Q: The target is single-stranded DNA-binding protein, with this sequence: MASRGLNKVMLIGNLGADPEVRYAANGNPIANVRIATTDSWKDKNSGETQERTEWHRVVFFGRLAEIVQQYLRKGSQIYVEGRLQTRKWTGQDGQERYTTEIVASDMQMLGGRSSGGSDYAPPSQQESSPASSGAPAGGGYDEPDDDIPF

The starting minibinder is: SRKRYSKKEVQDELQGYLNYSEVQLEDRMEPSDDGNGKYVLKLTDEEEEGMLQDIYDYMEDYVGEEEMEEAKKEIRKRFKEIKEELIKSYNQ

Predicted complex (target, then binder):
Amino acid sequence: MASRGLNKVMLIGNLGADPEVRYAANGNPIANVRIATTDSWKDKNSGETQERTEWHRVVFFGRLAEIVQQYLRKGSQIYVEGRLQTRKWTGQDGQERYTTEIVASDMQMLGGRSSGGSDYAPPSQQESSPASSGAPAGGGYDEPDDDIPF
Amino acid sequence: SRKRYSKKEVQDELQGYLNYSEVQLEDRMEPSDDGNGKYVLKLTDEEEEGMLQDIYDYMEDYVGEEEMEEAKKEIRKRFKEIKEELIKSYNQ
Repeated sequence: MASRGLNKVMLIGNLGADPEVRYAANGNPIANVRIATTDSWKDKNSGETQERTEWHRVVFFGRLAEIVQQYLRKGSQIYVEGRLQTRKWTGQDGQERYTTEIVASDMQMLGGRSSGGSDYAPPSQQESSPASSGAPAGGGYDEPDDDIPF
Repeated sequence: SRKRYSKKEVQDELQGYLNYSEVQLEDRMEPSDDGNGKYVLKLTDEEEEGMLQDIYDYMEDYVGEEEMEEAKKEIRKRFKEIKEELIKSYNQ
């Protein structure tokens, strides 16, 4: 089909881990981050607040990658816009696999996560005895380790 | 208001994307099945064309429709150069 669509993503979310940075041969960085976005709504049947967190893979290059490398850390809140790209690769079992990333074209740091250099969660876990113990994102946006090729 | 980009801005953006393409290609460098210490780029024609199309799609926002055919020629040339340099570097 010759009709052209729109491929645009805009997100606000928090980094689940420090950025992972790789370098092209010319020394320029490419940065990969995982961004968490959380939706919440009220369940019609139970009346309880429900939350779901979606994880997004975002890649930066050029000047944005330099900024990401220098300033962003786990917990940083950013606005990002870009486009979706899906790459195909063959797994060791011979099956095709697909990885979708957001290729960023713009990014703005927001004043969310503390930039005071704290490497530990504050003792707010002490005060957060499970006031909402369901599945709230009580600790935030920790991301499991990822085994994909990059 | 519409954004126009200078030639330098367009070239900087393209170089940034090509650096990202290089990293993607590097992930597809594998030792040869012959076990001779040589490396090959495992990239099908379909996969290569997909990578090129991704670059075209991204750069259209910076170049504009009228200049896109010339940009595609430049993109293909530089992509080929990246592939060749990558293979050469791995087999030095």

A: All structures and binding outcomes here are model predictions, not measurements.

Q: What does the binder swap D27Y do?

A: Computed binding drops sharply. D27, on the binder's first helix, forms a salt bridge with target R22, and with tyrosine the model cannot place the binder reliably. That suggests the negative charge matters here.

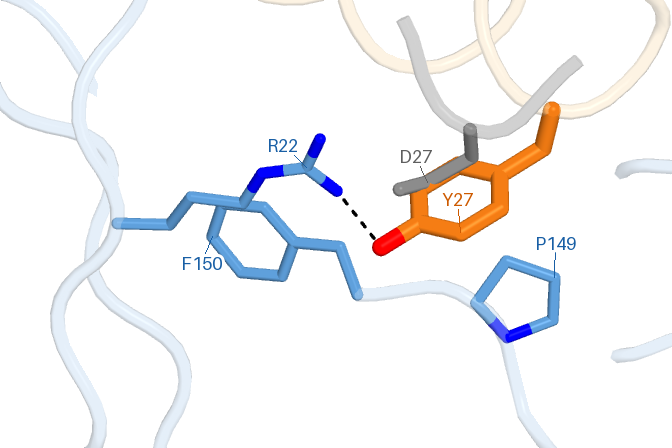
D27Y with target R22, P149 and F150, showing the old side chain in gray, the new in orange and target residues in blue. Throughout, dashed lines are the polar contacts of just the one model drawn; a bond that most other predictions lack is treated as absent in the text.

Q: And E60D, on the second helix?

A: The ranking hardly moves, so the parent sequence stays. Neither acid holds a steady target contact, although the backbone of binder D57 gains a hydrogen bond to target R83.

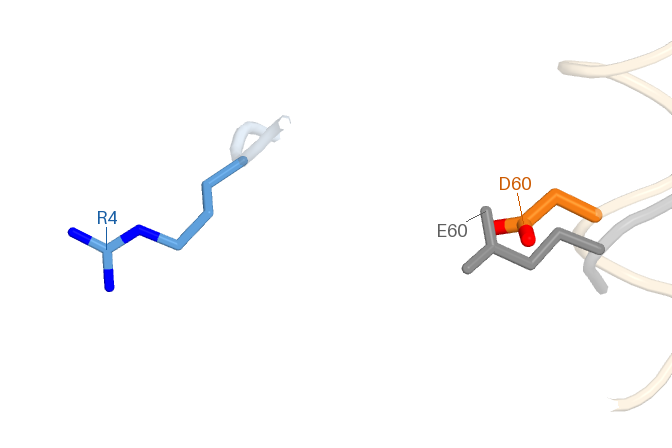
E60D with target R4.

Q: How does E13F/E22I fare?

A: It ranks far lower. In the parent sequence, E13 grazes target F61, while E22 rests against target A24 and A25 and hydrogen-bonds to the A25 backbone. Isoleucine cannot make that bond, but the variant has no dependable pose, and neither swap can be blamed alone.

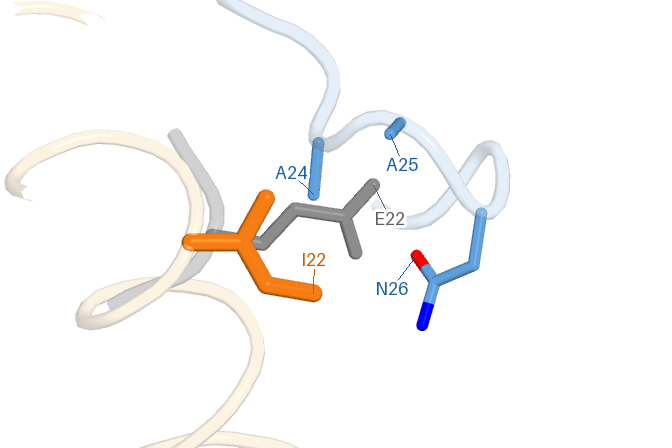
E22I with target A24, A25 and N26.

Q: What about E46D?

A: The predicted effect is neutral, and the swap is not kept. The shorter acid preserves this second-helix salt bridge to target K88. Binder E47 also meets K88, and binder E65 pairs with target R4, without evident benefit.

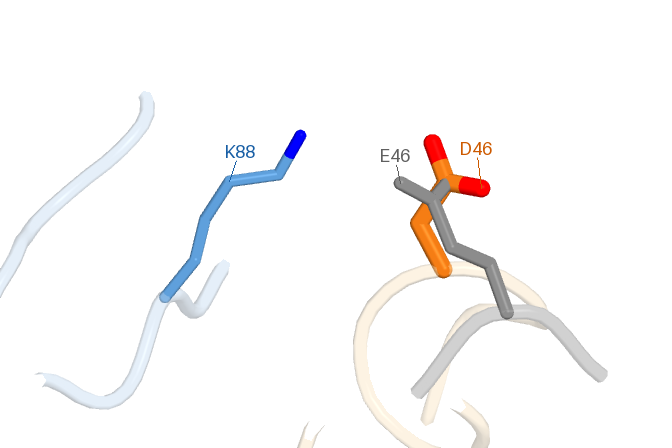
E46D with target K88.

Q: What happens with Y17W?

A: By the model, this variant is far less likely to bind. Binder Y17 lies against target F61 and hydrogen-bonds to target Q85. Tryptophan is bulkier and lacks the hydroxyl; either could matter, but no reliable pose emerges to tell.

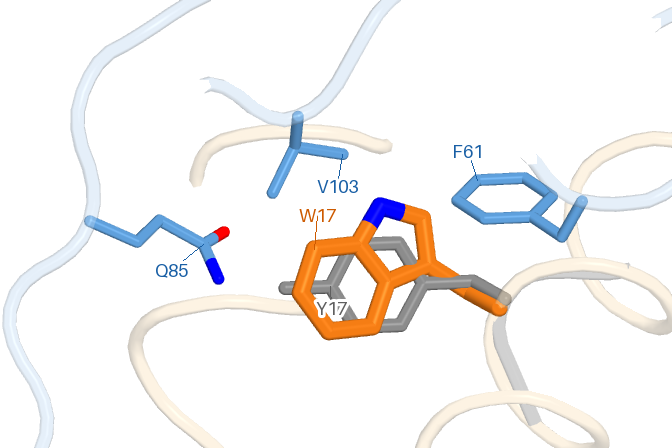
Y17W laid onto the parent sequence's pose, with target F61, Q85 and V103.

Q: And R28Q, on the first helix?

A: It ranks higher and becomes the parent sequence. Arginine's hydrogen bond to the target K88 backbone gives way to glutamine packing against target W89, and the binder D57 backbone bonds to target R83. Removing a positive charge near target R87 and K88 may help.

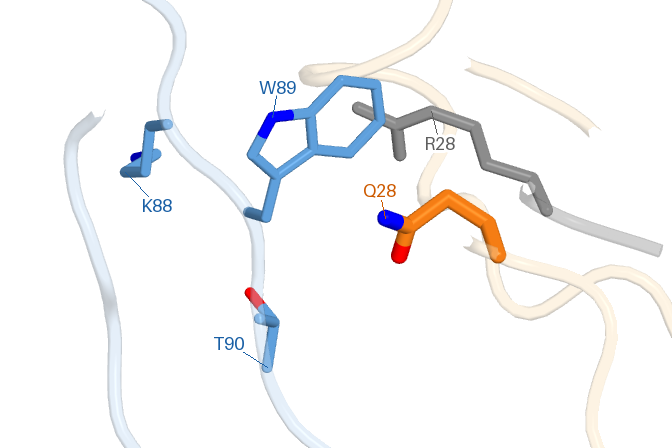
R28Q with target K88, W89 and T90.

Q: What does Q15H/E46Y do?

A: The predicted effect is strongly negative. Binder position 15 loses a glancing contact with target N26, and position 46 its salt bridge to target K88. The binder shifts, its Q28 and E47 leaving target W89 and its E30 leaving target Q92. The missing acid is a plausible cause, though not isolated.

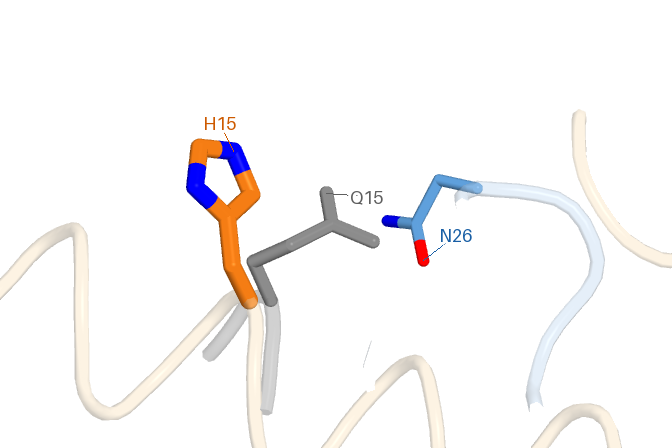
Q15H with target N26.

Q: How about N19D?

A: Computed binding goes up, and the swap joins the parent sequence. Aspartate keeps the packing against target A24 and the hydrogen bond to target N26, and adds a bond to target N28, perhaps because a carboxylate is a better acceptor. The binder V23 backbone also bonds to target R22, while binder Q28 loses its packing against target W89.

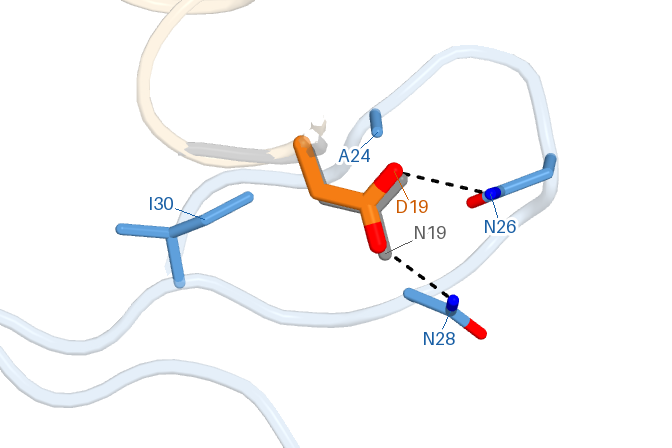
N19D with target A24, N26, N28 and I30.

Q: What comes of E60Y/Y62H?

A: It ranks about level and is set aside. Binder position 60 trades a faint contact with target M1 for packing against target R4, while position 62 stops brushing target S105. Binder D19 also settles against target N28. These may be minor or offsetting changes.

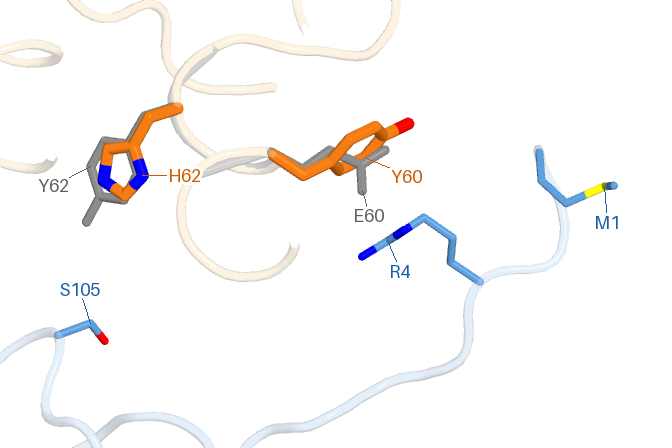
E60Y/Y62H with target M1, R4 and S105.

Q: And E22L?

A: That variant ranks lower. Leucine still lies against target A24 and A25 but cannot hydrogen-bond to the A25 backbone. Binder E26 picks up that bond, nearby packing rearranges, and binder V23 loses its backbone bond to target R22. Packing alone seems insufficient at position 22.

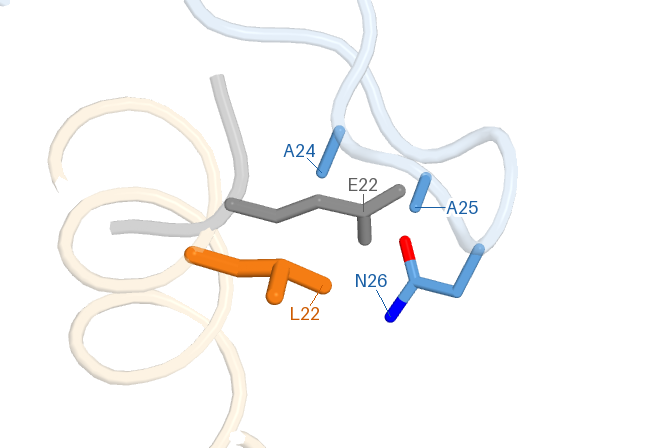
E22L with target A24, A25 and N26.

Q: What does Q24L change?

A: Computed binding holds steady, so the parent sequence keeps Q24. Both side chains lean on target R87, which suggests this contact does not need the amide. Binder D19 also gains contact with target I30.

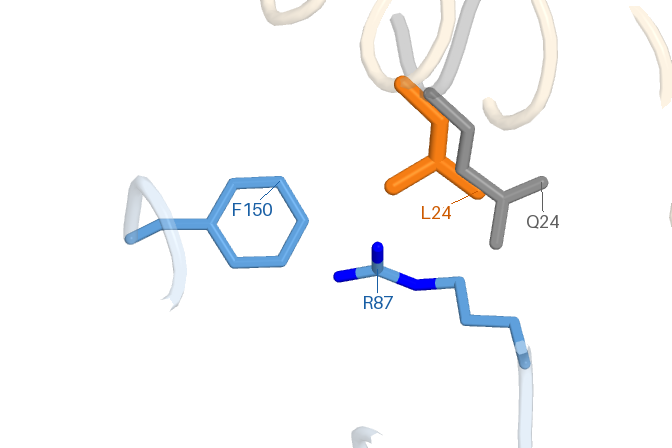
Q24L with target R87 and F150.

Q: How does V23F/Y62R do?

A: It ranks much lower. Binder V23 fits against target R22 and I30; phenylalanine also reaches target Y23 and A24 but loses the backbone bond to R22. Binder D27 loses its bridge to R22, and binder E22 its A24 packing and A25 bond, although binder E47 pairs with target K88. Position 62 only skims target S105 either way, so crowding at 23 is the likelier, unproven, explanation.

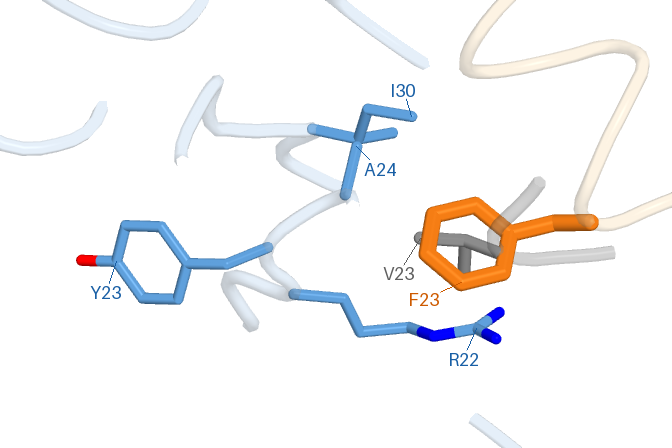
V23F with target R22, Y23, A24 and I30.

Q: And E22V/Q24Y?

A: Computed binding falls steeply. Valine gives up glutamate's hold on target A24 and A25, and binder V23 loses its backbone bond to target R22. Tyrosine keeps the contact with target R87 and adds a bond to the target K88 backbone. The result fits a need for E22, though the swaps are not separated.

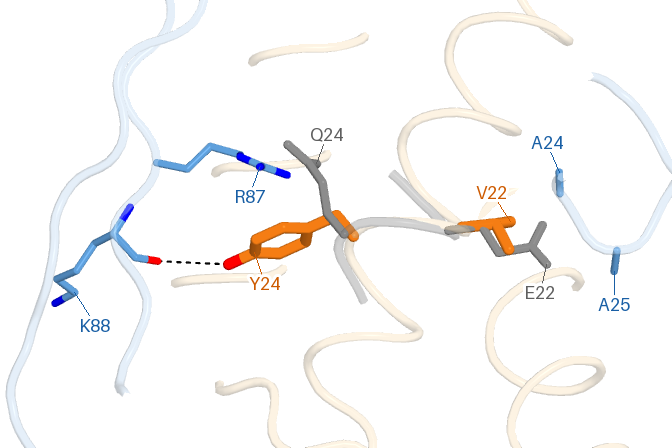
E22V/Q24Y with target A24, A25, R87 and K88.

Q: What about Y58I, on the second helix?

A: The model makes it less likely to bind. Tyrosine covers target F61 and V103, whereas isoleucine meets target R83, and binder D57 loses its bond to R83. New packing, including binder Q28 and M51 against target W89, apparently cannot replace a ring on that hydrophobic patch.

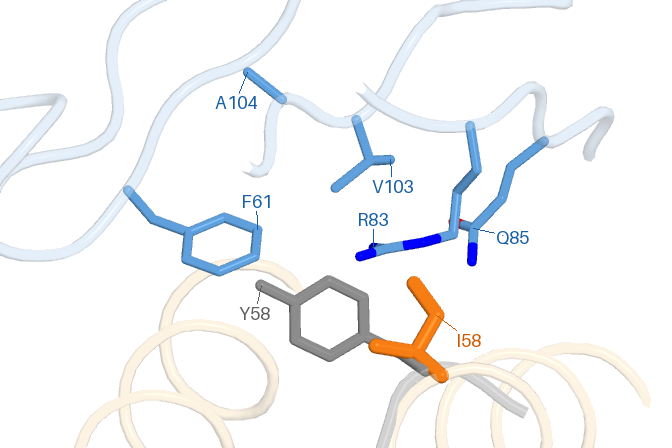
Y58I with target F61, R83, Q85, V103 and A104.

Q: What does Q28R/D54N do?

A: The ranking is essentially unchanged, and neither swap is kept. The restored arginine packs against target W89, which Q28 only grazes. N54 keeps aspartate's packing against target Q85, bonds to it through its own backbone, and hydrogen-bonds to the target T86 backbone. Since R28Q ranks higher earlier, reversing it may mask a gain from D54N.

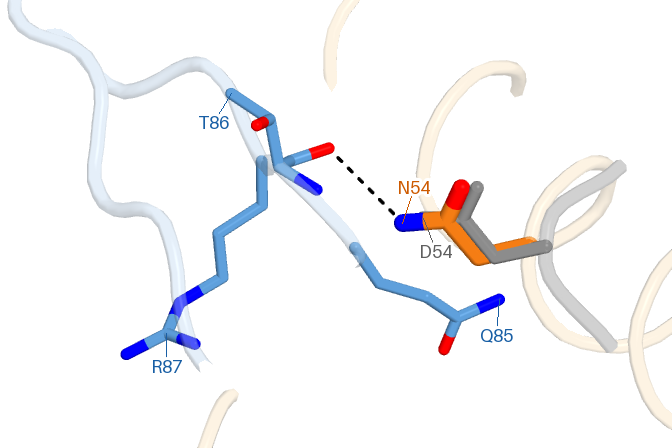
D54N with target Q85, T86 and R87.

Q: And S21A/E46I?

A: The predicted effect is negative. Binder position 21 has no stable target contact in either form, while isoleucine at 46 forfeits the salt bridge to target K88. Binder V23 also loses its backbone bond to target R22. This again points to an acid at 46, without isolating it.

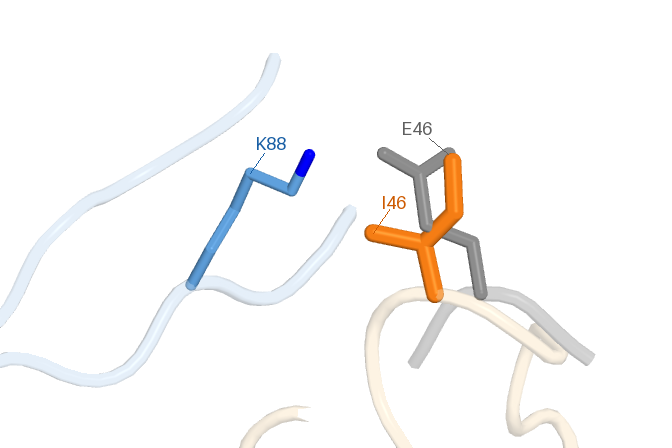
E46I with target K88.

Q: How does Q24L/D54N fare?

A: It ranks higher and becomes the parent sequence. L24 keeps glutamine's contact with target R87, and N54 again adds hydrogen bonds to target Q85 and the T86 backbone, plausibly helped by an amide that can donate where aspartate cannot. Binder Y20 gains a bond to R87, and binder E47 packs against target K88. Q24L alone is neutral and D54N never appears alone, so the gain could come from N54 or from the pair.

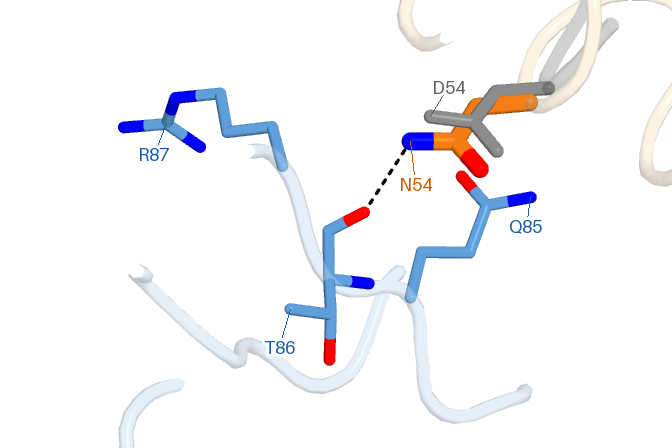
D54N with target Q85, T86 and R87.

Q: Which design is best overall?

A: The one carrying N19D/Q24L/R28Q/D54N, which ranks far higher than the start and has a confidently predicted interface: SRKRYSKKEVQDELQGYLDYSEVLLEDQMEPSDDGNGKYVLKLTDEEEEGMLQNIYDYMEDYVGEEEMEEAKKEIRKRFKEIKEELIKSYNQ

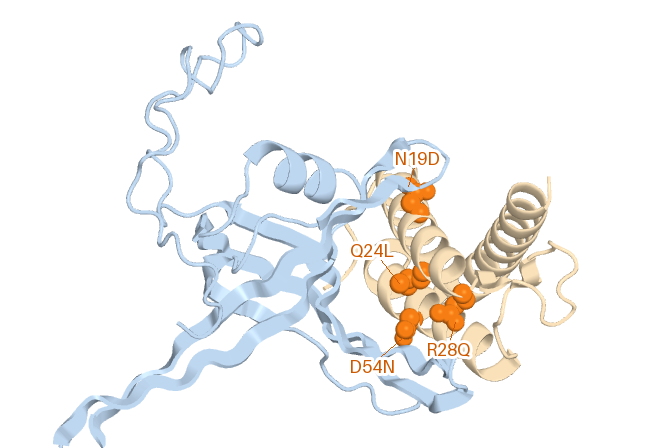
The whole final complex, with the target in pale blue, the binder in pale orange and side chains that differ from the start as orange spheres.

Q: What does this target want from a binder?

A: The predictions favor aromatic rings on its hydrophobic patch. Binder Y17, Y20 and Y58 gather around target F61, with Y20 also covering target I30 and V59, and Y58 target V103. Y17 hydrogen-bonds to target Q85 and Y20 to target R87 and E101, although Y20 is never varied.

Around that patch they favor acids on the binder: D27 facing target R22, glutamate or aspartate at 46 facing target K88, and D19 and E22 bonding to the target stretch from A25 to N28. In the final model, binder E47 also engages target K88, W89 and T90, and binder E60 and D61 pair with target R4 and R83, though position 60 seems tolerant. Glutamine suits binder position 28, as does asparagine at 54 alongside leucine at 24.

The predictions disfavor tryptophan at binder position 17, tyrosine at 27, isoleucine at 58 and hydrophobic replacements for E22. On the weaker evidence of paired swaps, they also disfavor a bulky ring in place of V23 and losing the acid at 46.